# Designing an antibody Fv against a Methanococcoides zinc ribbon protein

The target is a putative zinc ribbon domain-containing protein from Methanococcoides, possibly just one domain of it.

Target sequence: MDMKEFEGMVFCQSCGMPLGKDEDFGTNADGIKNDEYCLYCYQTGKFTQPDITLEEMIEQTSKAIDKEGVMSLEEAKELSQQNIPKLKRWK

Starting Fv: VH: EVQLVESGGGLVQPGGSLRLSCAASGFTSDYYLMHWVRQAPGKGLEWVASIFNYNGKTYYADSVKGRFTISADTSKNTAYLQMNSLRAEDTAVYYCARNNLTGWFALVVALEYWGQGTLVTVSS VL: DIQMTQSPSSLSASVGDRVTITCRASQSSFIFVAWYQQKPGKAPKLLIYSSTRLQSGVPSRFSGSRSGTDFTLTISSLQPEDFATYYCQQNKLFPVPLTFGQGTKVEIK

A model of the two together, with the target as the first chain:
Amino acid sequence: MDMKEFEGMVFCQSCGMPLGKDEDFGTNADGIKNDEYCLYCYQTGKFTQPDITLEEMIEQTSKAIDKEGVMSLEEAKELSQQNIPKLKRWK
Amino acid sequence: EVQLVESGGGLVQPGGSLRLSCAASGFTSDYYLMHWVRQAPGKGLEWVASIFNYNGKTYYADSVKGRFTISADTSKNTAYLQMNSLRAEDTAVYYCARNNLTGWFALVVALEYWGQGTLVTVSS
Amino acid sequence: DIQMTQSPSSLSASVGDRVTITCRASQSSFIFVAWYQQKPGKAPKLLIYSSTRLQSGVPSRFSGSRSGTDFTLTISSLQPEDFATYYCQQNKLFPVPLTFGQGTKVEIK
């Protein structure tokens, strides 16, 4: 999977969700927008699920993609398995 | 009511310039790609350019790179296509089209909304 | 680069016929296809997105399917209002570039 065609888009460095508008971003401890993580993963300077494992994040994200109806659950799992381990949080 | 309206088409000589506009109304999302797609007389559809309104990132077909510039004015909900160095093969109806990019839908594009099109004729 | 080959370029059919239009992609992974209907002098209208999903307001006689690199639009029982040109459109997983098939003109026999 090659992400270079998507260079203009920002992705949550925890779950991989595309971030397009200010309300999609998480917040730092001072309430200012965090540039790296989404609102679901990062609030007030802390991860919302600090103990979630990589495997659990892959499963959770795959279900979210499937629920939105953009691809099959199997495709969502493959995408998540290929990309989530490469995100900053999991390196 | 959701609406896209193109304007700015017309007759122009080779080497000339035109600026097309695509005015959007009735949309509730501030997060989208706006596309220009053209159709030469009697021919199929050809993607021309796209802009991501949030960060201004632009994308171009090889056939127009260096000659066309897509832009957007978010305050007016309007996208533009500046067409320079026009050639006869640029003669087409130009459509603007839009999808909404939210959450994981940003990974899959289908053009749900289309304008009526504006005709550009490049001829001596 | 993904290449899309749409076939046939035209066909003649009668009201009530089952019509099948195919787009073939040069790659197999993470390709999504939309199908559009276009009538003369009008903008294209979205019928199918994500290869198989019916757009809201589109009659259920339209369906999309996928088998490997072959993507198919089917009209189960052709109606008079279905005489039009049909285009497939693909993107990879990401929103650009877009590539359209060459189109299929469906004409009344």

The site spans loops at E7–V10, C15–K21 and G69–M71 and their neighboring helices, mixing hydrophobic and acidic residues. Binder residues take the prefix H: (heavy) or L: (light), target residues take none, and numbering runs sequentially along each chain. All structures and binding changes here are predictions, not measurements.

## Heavy-chain loops and CDR-L3

Variant 1 combines Y to D at position H:31, F to D at H:52 and F to G at L:94. It looks like a worse binder in the prediction than the starting design, which remains the current lead. Neither has a reliable pose, so contacts offer no explanation.

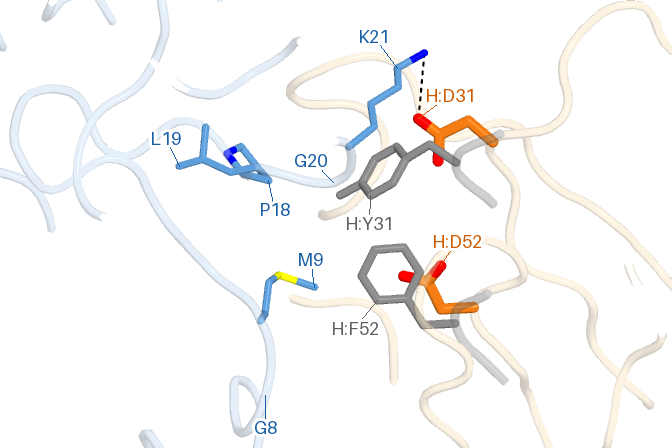
The H:31 and H:52 mutations near G8, M9 and P18–K21, with old side chains gray, new ones orange and target residues blue. Each close-up shows one of several predicted models, with close polar atoms joined by dashes; a bond that most other predictions lack is treated as absent in the text.

For variant 2, V to N at position H:109, predicted binding improves, and this becomes the current lead. The model now settles on a pose, yet H:N109 makes no consistent target contact. The effect may be indirect, through the shape of CDR-H3.

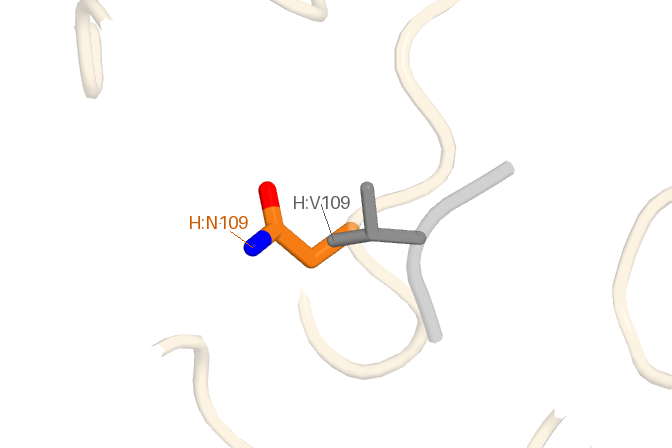
V to N at H:109, with no target residue close enough to draw.

Variant 3, Y to L at position H:31, is expected to weaken the complex greatly. In CDR-H1, the tyrosine lies against G20, K21 and F25, hydrogen bonds to D22 and pairs backbones with G20. With leucine the pose becomes uncertain, suggesting that hydrophobicity alone cannot replace the ring and hydroxyl.

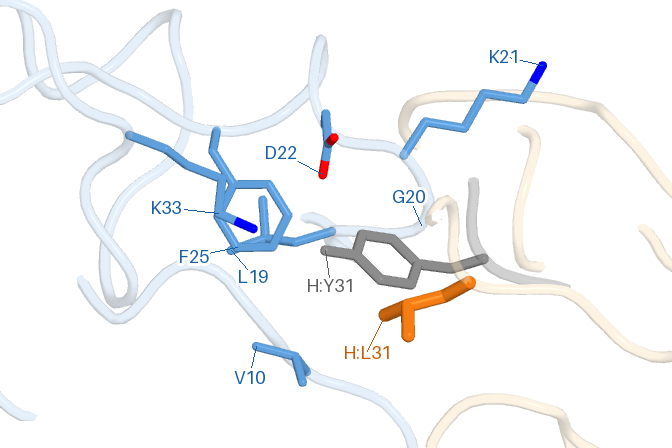
Y to L at H:31, beside G20, K21, D22 and F25.

Computationally, variant 4, carrying only F to G at position L:94, binds more favorably than the current lead and replaces it. The phenylalanine rested on M9, whereas glycine just grazes E5 and F6. H:F105 gains contact with E68, and L:R66 loses its salt bridge to E75. Less bulk in CDR-L3 may let the Fv seat better.

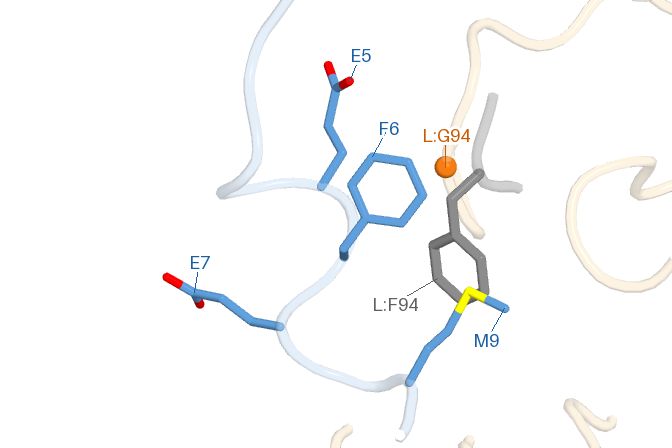
F to G at L:94, near E5, F6, E7 and M9.

Variant 5 has Y to D at position H:31, V to Q at H:108 and A to Y at H:110. Its predicted performance is on par with the current lead, which stays. H:D31 gives up the tyrosine's hydrogen bonds and most of its packing, while H:Y110 has no lasting contact. New hydrogen bonds may compensate, from H:Q108 to the V70 backbone, the H:G103 backbone to D24, and L:S50 to the G69 backbone.

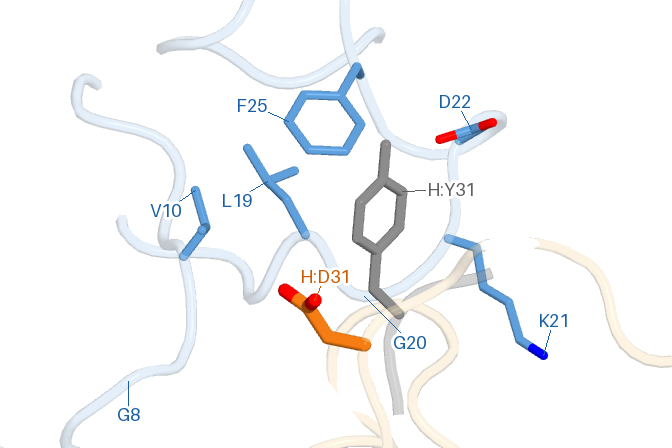
Y to D at H:31, near V10, L19–D22 and F25.

## CDR-H3 and the flanking loops

Variant 6, F to R at position H:105 with S to K at L:29, looks like a better binder in the model and becomes the current lead. H:R105 keeps the phenylalanine's contact with E68 but loses V70. In CDR-L1, serine hardly reached E75, whereas L:K29 forms a salt bridge with E78. H:W104 and H:L107 also gain packing on A64 and V70, respectively. Positive charge plausibly suits these acidic helices, though neither mutation is tested alone.

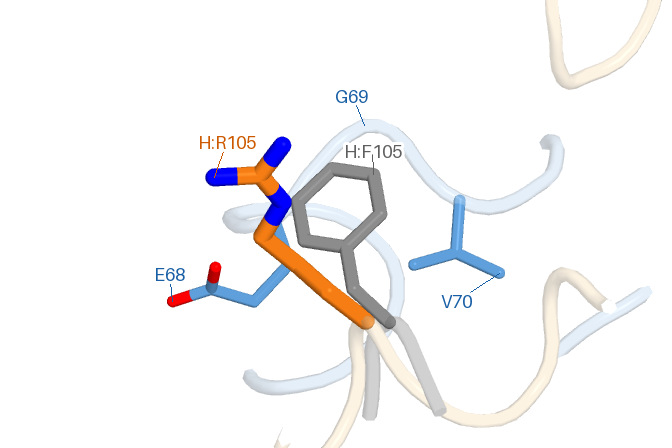
F to R at H:105, beside E68, G69 and V70.

For variant 7, with L to A at position H:33, A to R at H:106 and V to T at H:108, predicted binding deteriorates sharply. H:R106 adds M9 to its P18 contact, but H:A33 no longer reaches G8 and H:T108 only brushes V70. H:D30 also loses contact with K21 and the D22 backbone. Lost hydrophobic packing may be responsible, but no mutation can be singled out.

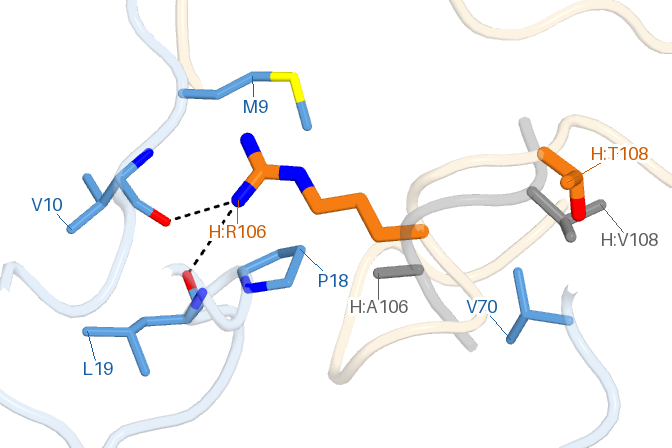
A to R at H:106 and V to T at H:108, near M9, P18 and V70.

Variant 8, Y to D at position H:31 alone, is expected to weaken the complex substantially. The tyrosine packed across G20, K21, D22 and F25 and hydrogen bonded to D22 and K33, while aspartate touches only G20. Neighboring H:D30 loses its hydrogen bonds too, so the tyrosine seems to position the loop. This supports compensation in variant 5.

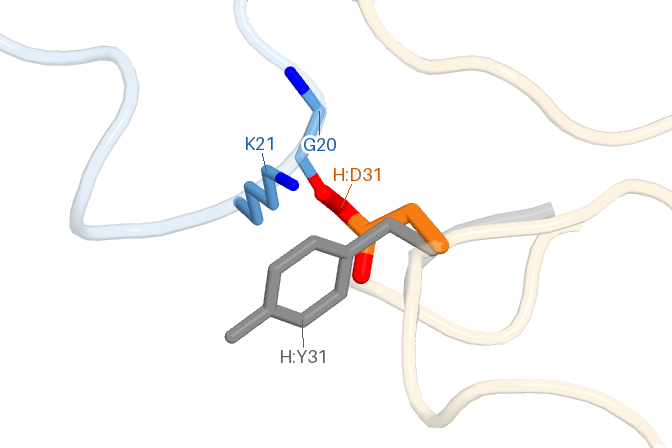
Y to D at H:31 near G20 and K21, with the old binder laid onto the new pose.

In the computation, variant 9, carrying L to I at position H:107, binds comparably to the current lead and is not kept. Both isomers rest on M9, P18 and V70, so this hydrophobic patch appears indifferent to their branching.

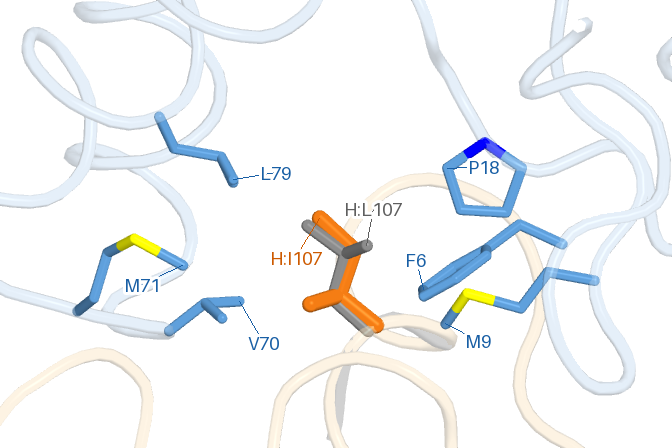
L to I at H:107, near M9, P18 and V70.

Variant 10 combines Y to L at position H:54, G to K at H:103 and L to F at H:107, and is predicted to perform worse than the current lead. H:K103 gains a salt bridge with D24, and H:F107 trades M9 and V70 for F6, F11 and L79. However, H:L54 scarcely touches V10, which the tyrosine covered, and H:F52 loses V10 too. Uncovering that valine may outweigh the gains.

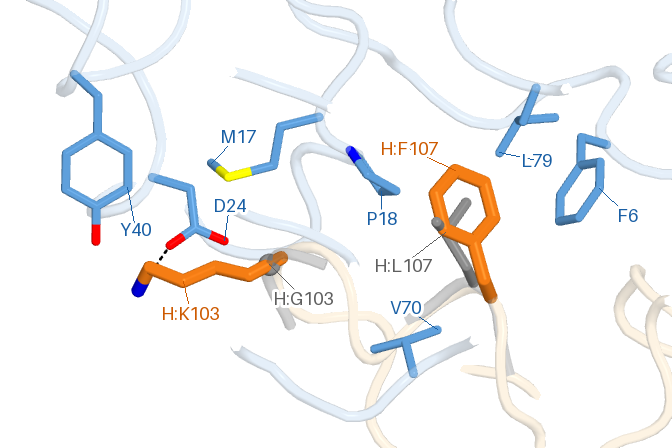
L to F at H:107 and G to K at H:103, near F6, P18, D24 and L79.

## Around the E7–V10 loop

Variant 11 has A to R at position H:106, E to D at H:112 and P to S at L:95. It looks like a better binder computationally and becomes the current lead. H:R106 extends from P18 to M9 and hydrogen bonds to the G8 backbone. L:S95 exchanges proline's packing along F6–M9 for a hydrogen bond to the E7 backbone, while position H:112 has no stable contact either way. Bonding to this loop's backbone may help, though credit cannot be divided, and H:R106 also appears in variant 7, without that bond.

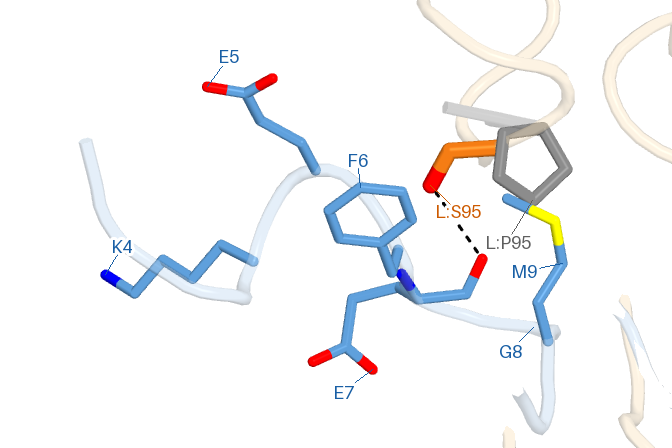
P to S at L:95, alongside K4–M9.

For variant 12, V to P at position L:96, predicted binding is essentially unchanged, and the current lead stays. Both residues merely skim E7. H:T102 gains hydrogen bonds to D24 and the G20 backbone without evident benefit.

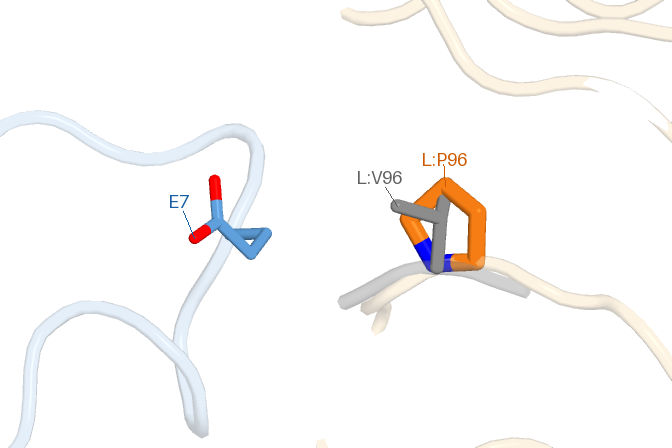
V to P at L:96, near E7.

Variant 13, F to D at position H:52, is expected to weaken the complex severely. In CDR-H2, the ring covers G8, M9 and V10. Aspartate hydrogen bonds to the G8 backbone but abandons M9 and V10, and H:D30 loses its hold on G20–D22. A small charged group is probably a poor match for this nonpolar surface.

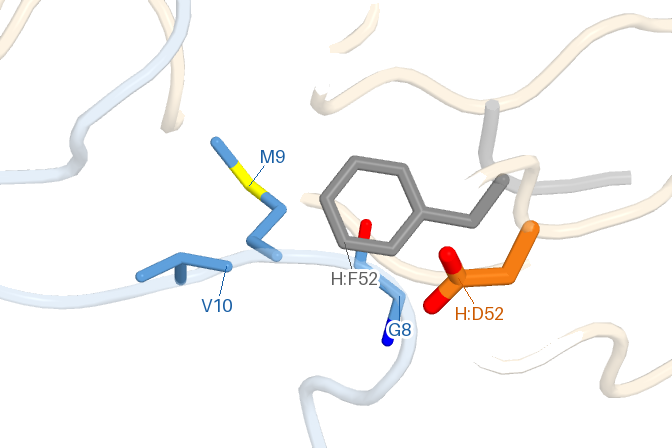
F to D at H:52, beside G8, M9 and V10.

## The G20–F25 stretch and the P18 patch

Computationally, variant 14, carrying Y to D at position H:31 on the present background, binds far less favorably than the current lead. Aspartate forms a salt bridge with K21, but the tyrosine's hydrogen bonds and broad packing disappear, as does H:D30's backbone pairing with G20. The charge pair apparently cannot replace them.

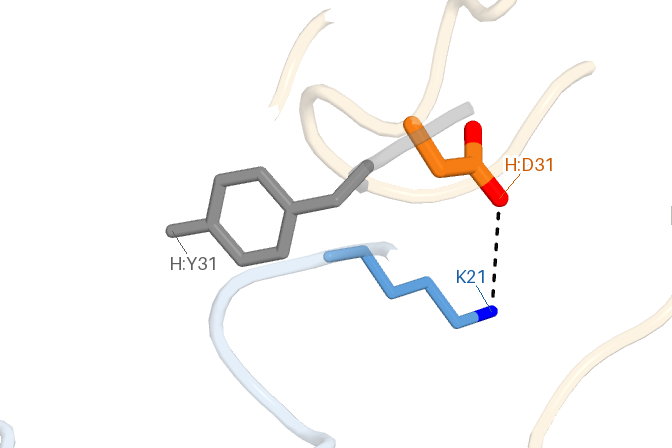
Y to D at H:31 near K21, with the old binder laid onto the new pose.

Variant 15 combines Y to D at position H:31, N to P at H:53 and V to T at H:108, and is predicted to perform much worse than the current lead. H:D31 again swaps the tyrosine's network for a K21 salt bridge. Position H:53 stays clear of the target, and H:T108 retains V70. Given variant 14, losing the tyrosine could suffice to explain this.

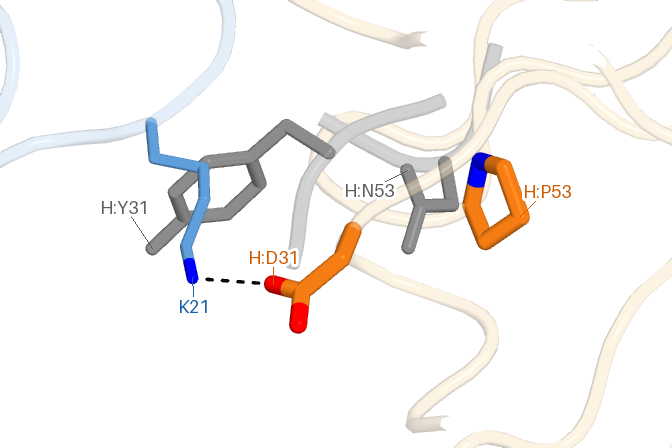
The H:31 and H:53 mutations near K21, with the old binder laid onto the new pose.

Variant 16, L to Y at position H:107, looks neither better nor worse than the current lead in the model and is not kept. Tyrosine retains M9 and P18, reaches F6 and hydrogen bonds to the G16 backbone, while L:K29 loses packing on E78. The patch seems to accept a ring without rewarding it.

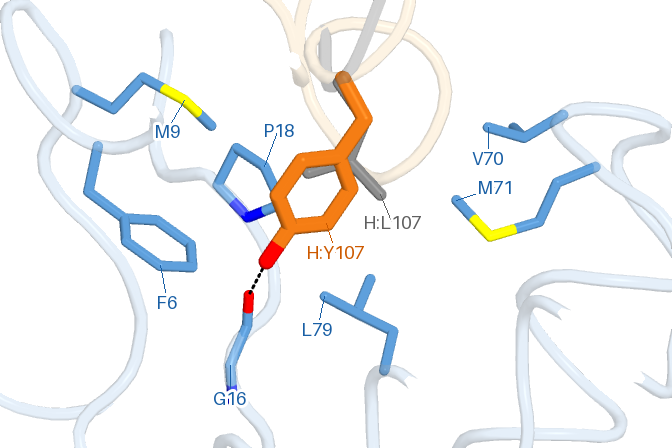
L to Y at H:107, near F6, M9, G16 and P18.

For variant 17, with Y to E at position H:31, S to T at L:50 and S to D at L:95, predicted binding deteriorates steeply. H:E31 keeps only the backbone pairing with G20. L:T50 moves its hydrogen bond from the V70 backbone to that of G69, and L:D95 loses the bond to E7, perhaps through charge repulsion. Tyrosine loss is a likely contributor, though not isolated here.

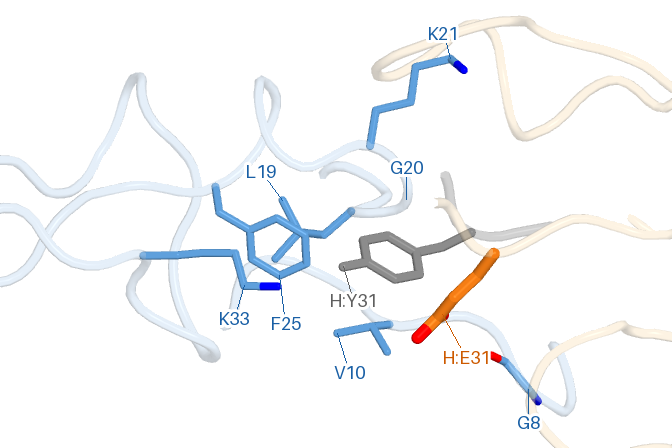
Y to E at H:31, near G20, K21, F25 and K33.

## The whole interface

The best design is variant 11, predicted to bind far better than the start, with a confidently modelled interface. It carries H:R105, H:R106, H:N109, H:D112, L:K29, L:G94 and L:S95.

Final Fv: VH: EVQLVESGGGLVQPGGSLRLSCAASGFTSDYYLMHWVRQAPGKGLEWVASIFNYNGKTYYADSVKGRFTISADTSKNTAYLQMNSLRAEDTAVYYCARNNLTGWRRLVNALDYWGQGTLVTVSS VL: DIQMTQSPSSLSASVGDRVTITCRASQSKFIFVAWYQQKPGKAPKLLIYSSTRLQSGVPSRFSGSRSGTDFTLTISSLQPEDFATYYCQQNKLGSVPLTFGQGTKVEIK

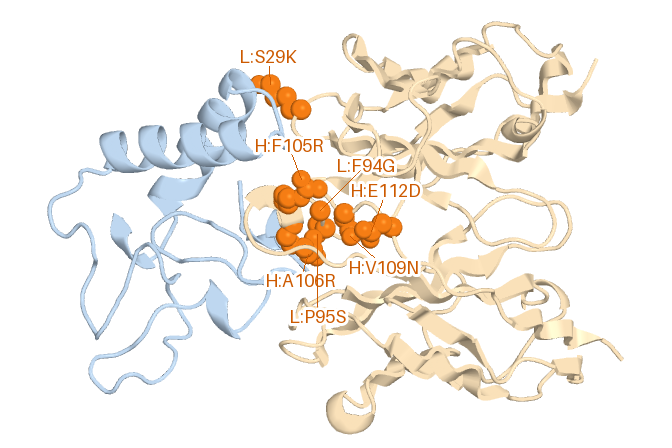
The final complex, with the target pale blue, the binder pale orange and side chains that differ from the start as orange spheres.

The predictions favor tyrosine at H:31, packing along G20–F25 and hydrogen bonding to D22 and K33, and phenylalanine at H:52 over G8–V10. H:W104 spans C15–P18 and the T61–E68 helix, although it is never varied. Position H:107 accepts leucine, isoleucine or tyrosine against M9 and P18. Glycine at L:94 and asparagine at H:109 are each favored despite little or no direct contact.

With less certainty, the models favor keeping H:L33, H:Y54 and H:V108, hydrogen bond donors at H:106 and L:95 for the E7–G8 backbone, and positive charges facing glutamates. H:K57, L:K29, L:R66 and L:K92 pair with E7, E78, E75 and E5, respectively. Above all, they argue against leucine or acidic residues at H:31 and aspartate at H:52, even where the replacement gains a salt bridge or hydrogen bond.